The target is a gliding motility regulatory protein from Variovorax, possibly just one domain of it: MNATVSTPSAPSAPSANAPSFVDRPSSLSSDSPPSADPNRLRILVVEDDADAMATSLEALRAIGHWATGVRSAESAITRYMRGAFDLLMLDVGLPGLSGKDLAAKLMAIERIPVIFASGEPEPAQPPAGSVWLRKPYALEDLNRALTRACSGPVRDAA

The starting binder is a 65-residue minibinder: SSDEITEILWEGIQYYMENGEDMSEDEEIEYFKELIEFAEENDDGNSPLAKSLKEIYEEYVIERR

Backbone model:
């Protein structure tokens, strides 16, 4: 079988929705204003509930940040990339590995600010360098949590 | 521009985070190779993101030995 007829060095090419790095036009120039918002963050959300995930991503993007998510602690650990993210937003009540245990594992890879999202109140002794965001939250509360997390001792990921 | 390149790299990261569990190990390595080649051709190779992608790829290659 001639499976190699279209062999652009991606033999089992990612799904049809994958971004194409080969087709980007290099001649595009923009007379636009100065570069992107210096406060824009790259945020990884870990949340097992699809509706809660979509809500979190929409909120983060609405206030101007880049955000992506995974739906399990295992996926987060397996897919984590040092230097790709400025902040983690972790659901505390993940099935299996808790959000606190996940934070500990990821911080062993890279020092990174963490926001814990939970329906429960902040514990008396929260993990060091983390911020608690109680659900449900307003956009103002999310923005404040982001500011607090980035002002902490682990904010220098960049 | 560097802002456009950063956005494209972010889109690559986003795709991987959201779809990577459907990739085999070989597909994953090839995807990172394409991402790194894009960064090297179009980005200042000194950006923290470009350096981290290269380090991750090299760790995959080394660990498979």
């Amino acid at each position: 079988m001639n499976a190699t007829v279209s062999t652009p060095s991606a033999p089992s090419a990612p799904s049809a929705n994958a971004p194409s790095f080969v087709d980007r036009p290099s001649s595009l120039s923009s007379d636009s204003p100065p570069s992107a918002d210096p406060n824009r963050l790259r945020i990884l959300v870990v949340e097992d509930d699809a509706d809660a995930m979509a809500t979190s991503l929409e909120a983060l993007r609405a206030i101007g940040h880049w955000a992506t998510g995974v739906r399990s602690a295992e996926s987060a650990i397996t897919r984590y990339m040092r230097g790709a993210f400025d902040l983690l937003m972790l659901d505390v009540g993940l099935p299996g590995l808790s959000g606190k245990d996940l934070a500990a594992k990821l911080m062993a890879i890279e020092r990174i600010p963490v926001i814990f999202a939970s329906g429960e109140p902040e514990p008396a002794q929260p993990p060091a360098g983390s911020v608690w965001l109680r659900k449900p939250y307003a956009l103002e509360d999310l923005n404040r949590a982001l500011t607090r997390a980035c002002s902490g001792p682990v904010r220098d990921a960049a | 521009s560097s802002d456009e390149i950063t956005e494209i790299l972010w889109e690559g990261i986003q795709y991987y985070m959201e779809n990577g569990e459907d990739m085999s190990e070989d597909e994953e390595i090839e995807y990172f190779k394409e991402l790194i080649e894009f960064a090297e051709e179009n980005d200042d190779g000194n950006s923290p993101l470009a350096k981290s992608l290269k380090e991750i790829y090299e760790e995959y290659v080394i660990e498979r030995r």

The site centers on target strands carrying Leu44, Trp66, Thr68 and Val70, with Met81 and Phe85 on a nearby loop and several arginines around them. The binder lays its first helix across the strands, its second against the target's Phe21, and its third along the loop. Every structure and binding effect described here is computed, not measured.

In the presence of p.Ser24Thr, predicted binding appears unaffected. This binder loop position makes no lasting contact with the target as either serine or threonine, so the extra methyl group probably has little to act on. The pose shifts, but the starting design remains the parent sequence.

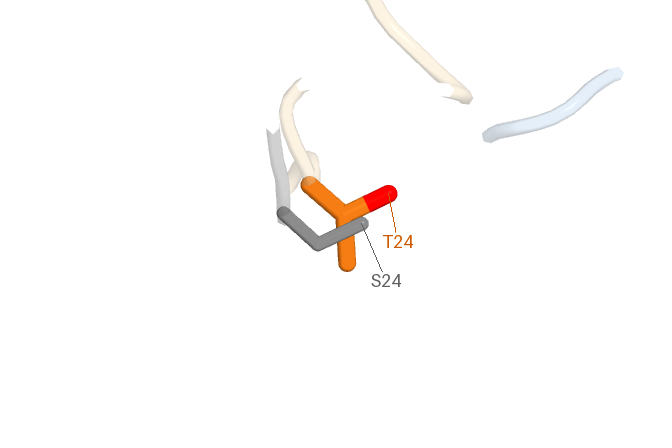
Binder mutation p.Ser24Thr, with the old side chain in gray and the new in orange; target residues, blue in these close-ups, are too distant to appear. Only one of the repeated predictions is pictured each time, with dashes for its possible hydrogen bonds; the discussion ignores those that don't recur across predictions.

The predicted affinity of the p.Met17Ile variant, set against the parent sequence, comes out even. From the first helix, methionine reaches the target's Leu44, Thr68, Val70, Arg79, Met81 and Phe85. The shorter, branched isoleucine gives up Leu44 and Val70 but holds the rest. New packing elsewhere, including binder Glu21 against target Arg79, may compensate. Methionine stays.

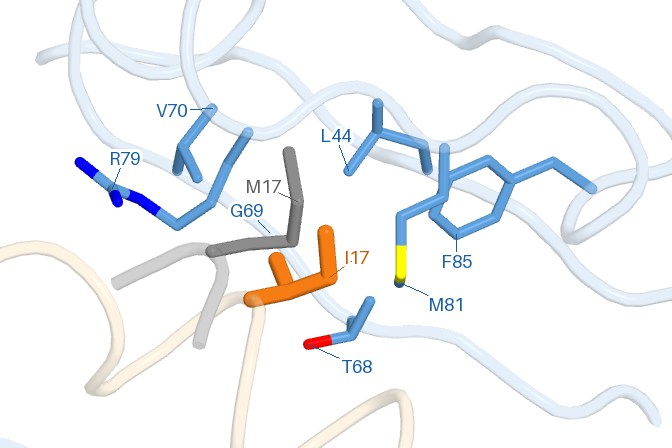
Mutation p.Met17Ile among target Leu44, Thr68, Val70, Arg79, Met81 and Phe85.

With p.Pro48Ile in place, modelled binding is about the same as for the parent sequence. Neither residue engages the target from this spot in the third helix. Neighboring binder residues pick up packing along the target's Met81–Gly83 loop, to no clear benefit, and proline is retained.

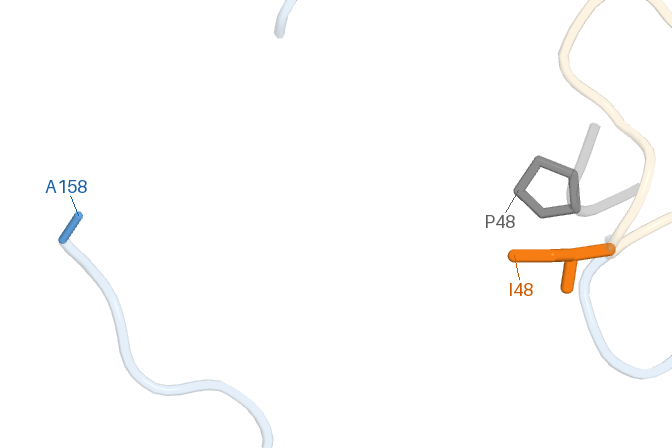
Mutation p.Pro48Ile with target Ala158.

When p.Leu35Tyr is introduced, the complex is predicted to be weaker. Leucine in the second helix rests against the target's Phe21, whereas tyrosine loses that contact and only grazes target Pro19. The larger, more polar ring seems a poor fit where a compact hydrophobic side chain sat, and the mutation is dropped.

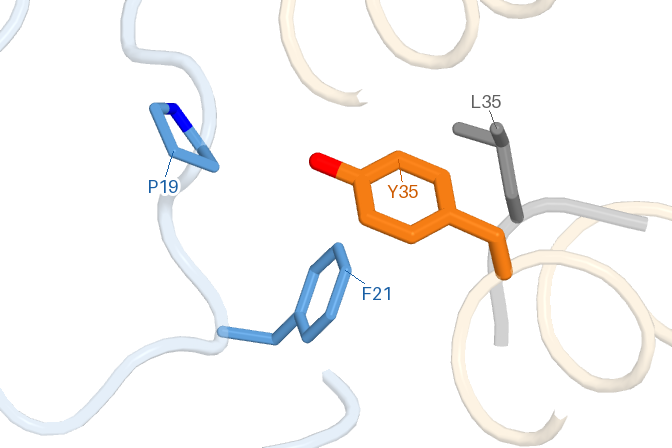
Mutation p.Leu35Tyr beside target Pro19 and Phe21.

In the presence of p.Thr6Tyr, p.Phe32Gly and p.Phe38Trp, computed binding appears diminished. The pose moves, and position 6 trades the target's Trp66 for Arg42. Trp38 still meets target Phe21, but Gly32 has no side chain to replace phenylalanine against target Met81. Glycine may also loosen the second helix, though no mutation can be blamed individually. None is kept.

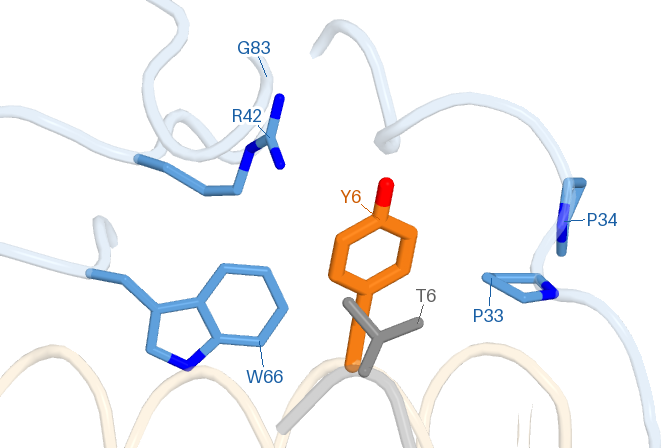
Mutation p.Thr6Tyr near target Pro33, Pro34, Arg42 and Trp66.

The predicted affinity of the variant combining p.Trp10Leu, p.Gly20Ala and p.Val61Leu comes out ahead of the parent sequence. Tryptophan spread across the target's Arg42, Trp66, Ala67, Thr68 and Phe85. Leucine touches only Arg42 and Trp66, but adds a backbone hydrogen bond to Trp66. Ala20 packs against target Arg79, which glycine merely skimmed, while binder position 61 stays off the interface.

The binder also repositions: its Ile13 and Gln14 replace Thr6 and Glu7 against target Trp66, and Glu7 forms a salt bridge with target Arg40. A smaller residue at 10 may let the first helix settle differently, and alanine generally stabilizes helices better than glycine, but these effects cannot be separated. All three mutations enter the parent sequence.

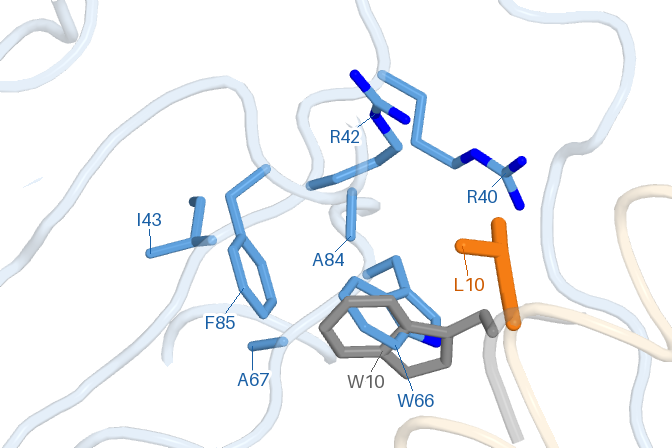
Mutation p.Trp10Leu with target Arg40, Arg42, Trp66, Ala67 and Phe85.

With p.Glu11Phe, p.Phe38His and p.Leu53Ser in place, binding is predicted to be much weaker than for the parent sequence. Phe11 finds the target's Phe21 and Arg24, where glutamate had only brushed Leu28 and Trp66, and His38 maintains contact with Phe21. Ser53, however, loses leucine's packing on target Met81. In the shifted pose, binder Gln14, Glu18 and Glu21 lose polar links to target Thr68, Arg61 and Ser72, respectively. These losses plausibly outweigh the new packing, and the set is discarded.

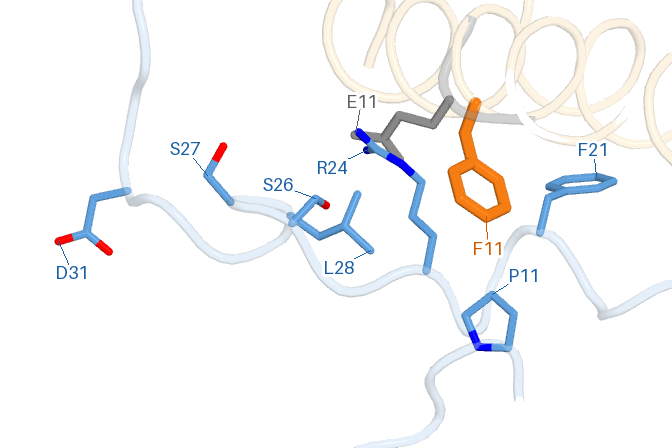
Mutation p.Glu11Phe near target Phe21, Arg24 and Leu28.

When p.Leu10Phe, p.Glu34Asp and p.Leu35Ile are introduced, the modelled complex is weaker. Phe10 recovers tryptophan's broad footprint, but the backbone hydrogen bond to target Trp66 disappears, as does the salt bridge from binder Glu7 to target Arg40. Ile35 keeps its contact with target Phe21, while the shorter Asp34 loses glutamate's packing and hydrogen bond there. Either a ring at 10 or the shortened acid could be responsible. The parent sequence stands.

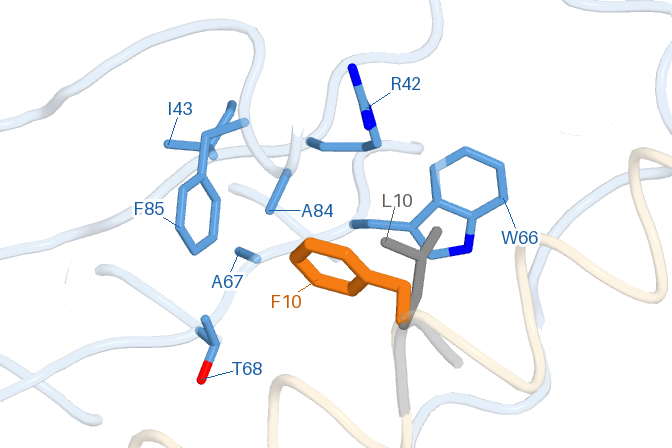
Mutation p.Leu10Phe with target Arg42, Trp66, Ala67, Thr68 and Phe85.

In the presence of p.Glu21Asp, predicted binding appears unchanged. The binder's glutamate, in the first helix, hydrogen-bonds to target Ser72 and lies against Ser75. Aspartate, one carbon shorter, forms a salt bridge with target Arg79 instead. This looks like an even trade, and glutamate stays.

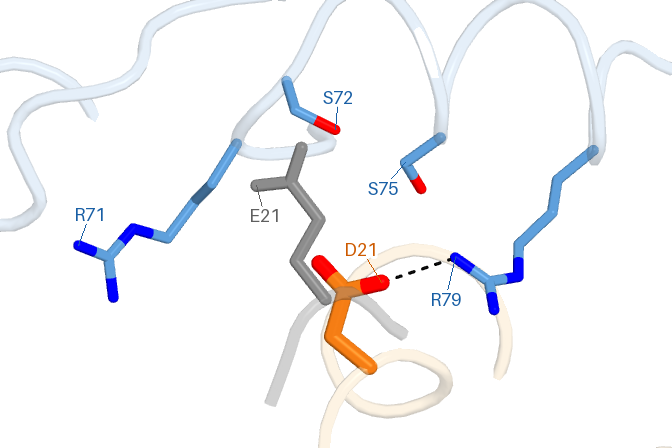
Mutation p.Glu21Asp with target Arg71, Ser72, Ser75 and Arg79.

The computed affinity of the p.Ile56Leu variant comes out ahead of the parent sequence. Both isomers pack from the third helix against the target's Arg79 and Met81, and binder Phe32 actually loses touch with Met81, so the contacts do not explain the gain. Leucine's shape or its greater preference for helices may help. It joins the parent sequence.

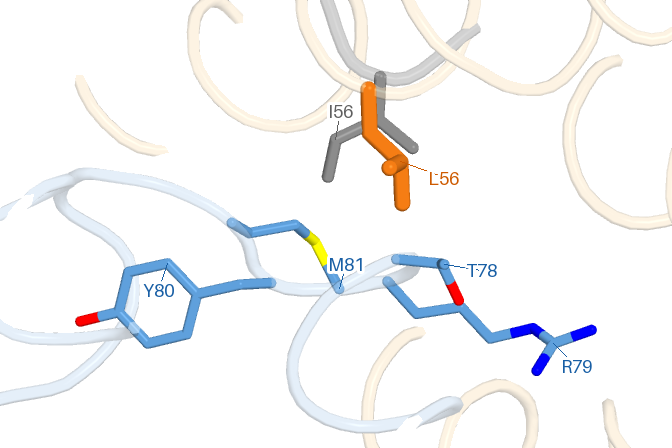
Mutation p.Ile56Leu with target Thr78, Arg79, Tyr80 and Met81, the old binder overlaid on the new pose.

With p.Thr6Arg, p.Glu11Ala and p.Glu21Asp in place, modelled binding is weaker than for the parent sequence. Positions 6 and 11 have little or no target contact before or after. In this parent, though, binder Glu21 holds target Arg71 through a salt bridge, packing and a hydrogen bond to its backbone, besides contacting Ser72 and Ser75. Aspartate exchanges all that for a bridge to Arg79, and binder Asp22 loses its own bridge to Arg71. Position 21 is a reasonable suspect, although this variant does not isolate it. Nothing carries forward.

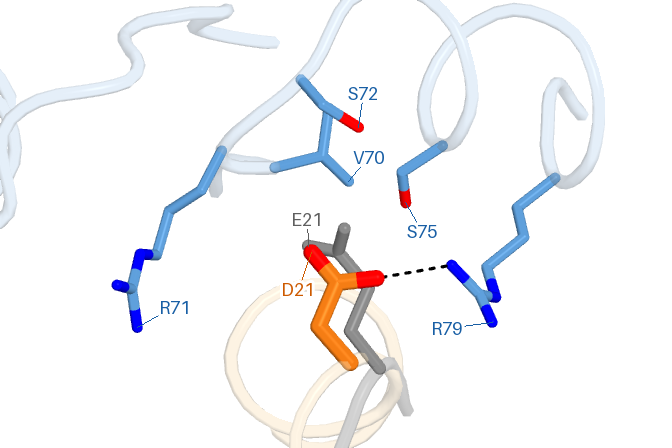
Mutation p.Glu21Asp near target Val70, Arg71, Ser72, Ser75 and Arg79.

When p.Glu27Asp, p.Leu35Asn and p.Ser52Asn are introduced, the predicted complex is much weaker. Position 27 remains out of contact. Polar Asn35 abandons the target's Phe21, and Asn52 loses serine's hydrogen bond to the backbone of target Arg82. The pose moves too, separating binder Glu21 from target Arg71 and Ser72. The result at 35 echoes the tyrosine variant, but the cost may be shared. All three are dropped.

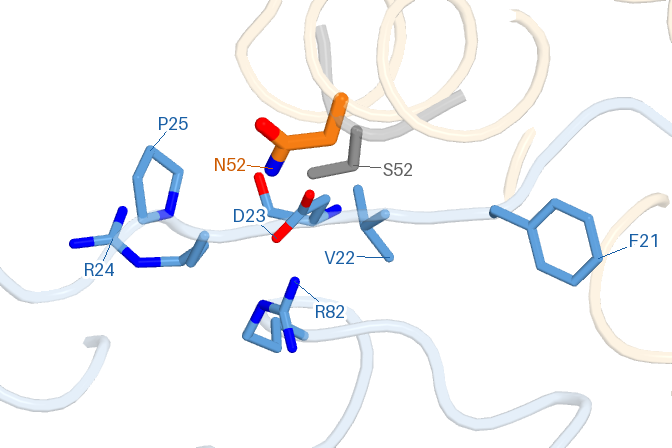
Mutation p.Ser52Asn near target Phe21, Arg24 and Arg82, the old binder overlaid on the new pose.

In the presence of p.Leu10Ile, p.Tyr15Thr and p.Glu28His, predicted binding appears sharply diminished. In the parent sequence, Leu10 grips target Trp66, Glu28 forms a salt bridge with target Arg79, and Tyr15 has no consistent partner. The variant cannot be placed reliably, so its contacts are unknown. Removing the charge could matter, as could putting two beta-branched residues into the first helix. The set is not kept.

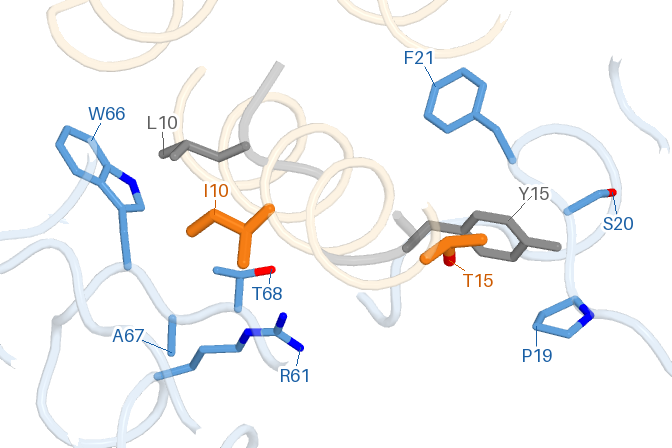
Mutations p.Leu10Ile and p.Tyr15Thr with target Pro19, Phe21, Arg61, Trp66 and Thr68.

The predicted affinity of p.Glu21Asp alone, set against the current parent sequence, comes out behind. Aspartate again turns to target Arg79 and gives up Arg71, Ser72 and Ser75; the pose shifts, and binder Tyr60 loses its packing on Arg79. The same mutation was neutral earlier, when glutamate was not engaging Arg71. Its extra length seems to matter once that partner is within reach, so glutamate remains.

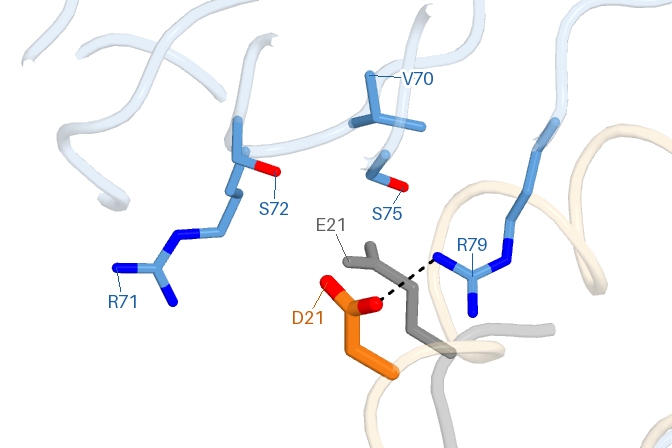
Mutation p.Glu21Asp alone, with target Val70, Arg71, Ser72, Ser75 and Arg79.

With p.Glu18Val in place, computed binding is far weaker than for the parent sequence. From the first helix, glutamate forms a salt bridge with target Arg61 while hydrogen-bonding to and packing against Thr68. Valine's side chain can supply neither polar interaction, and the residue makes only a backbone hydrogen bond with target Gly69. Binder Glu21 and Asp22 also lose their bridges to target Arg71, suggesting that Glu18 steadies this whole stretch. Glutamate is retained.

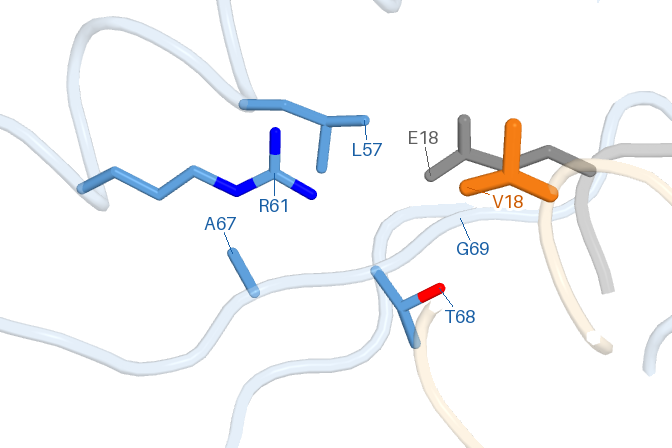
Mutation p.Glu18Val with target Leu57, Arg61, Thr68 and Gly69.

When p.Tyr16Ala, p.Glu21Gln and p.Tyr31Phe are introduced, the complex is predicted to be much weaker. Phe31 meets the target's Phe21 as tyrosine did. Ala16, however, loses tyrosine's hold on target Met81 and scarcely reaches Arg79, while uncharged Gln21 makes none of glutamate's contacts. The pose shifts, with lost bulk and lost charge both plausible causes. These mutations are discarded.

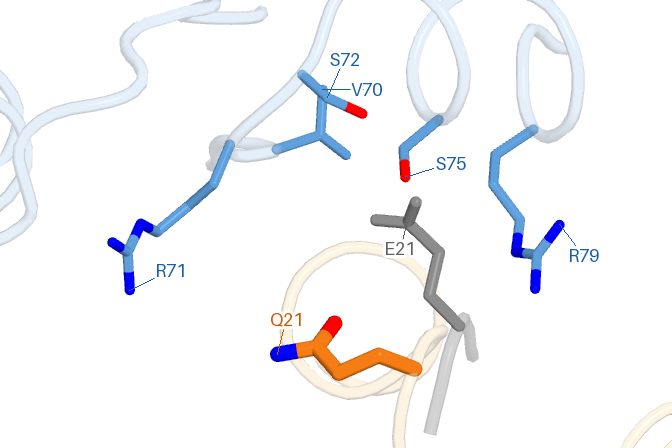
Mutation p.Glu21Gln with target Val70, Arg71, Ser72, Ser75 and Arg79.

The best design carries p.Trp10Leu, p.Gly20Ala, p.Ile56Leu and p.Val61Leu. It has a confidently modelled interface and is predicted to bind far better than the starting binder: SSDEITEILLEGIQYYMENAEDMSEDEEIEYFKELIEFAEENDDGNSPLAKSLKELYEEYLIERR

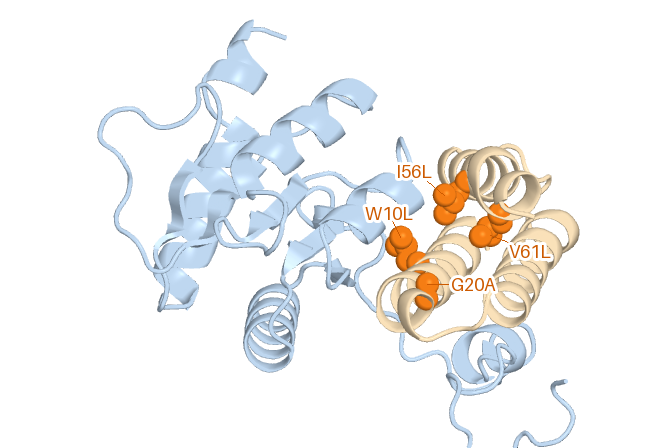
The final complex, with the target in pale blue, the binder in pale orange and the mutated side chains as orange spheres.

For this target, the predictions favor a hydrophobic center bordered by acids that reach its arginines. The clearest needs are binder Glu18, facing target Arg61 and Thr68, and Glu21, long enough to engage target Arg71 and Ser72. Binder Glu7, Asp22, Glu28 and Glu55 add salt bridges, though none was tested alone.

In the center, the models favor leucine at binder position 56 against target Arg79 and Met81, and accept methionine or isoleucine at 17. On the second helix, Leu35 suits the target's Phe21, alongside binder Tyr31 and Phe38. Leu10 at target Trp66, and Ala20 and Tyr16 at target Arg79, are supported only by combined mutations. Binder positions 24 and 48 tolerated the substitutions tried.

The predictions argue against valine at 18, a shortened acid at 21 and tyrosine at 35. More tentatively, they disfavor aromatic rings at 10, removing the charge at 21, and stripping away the hydrophobic side chains that surround the target's Met81.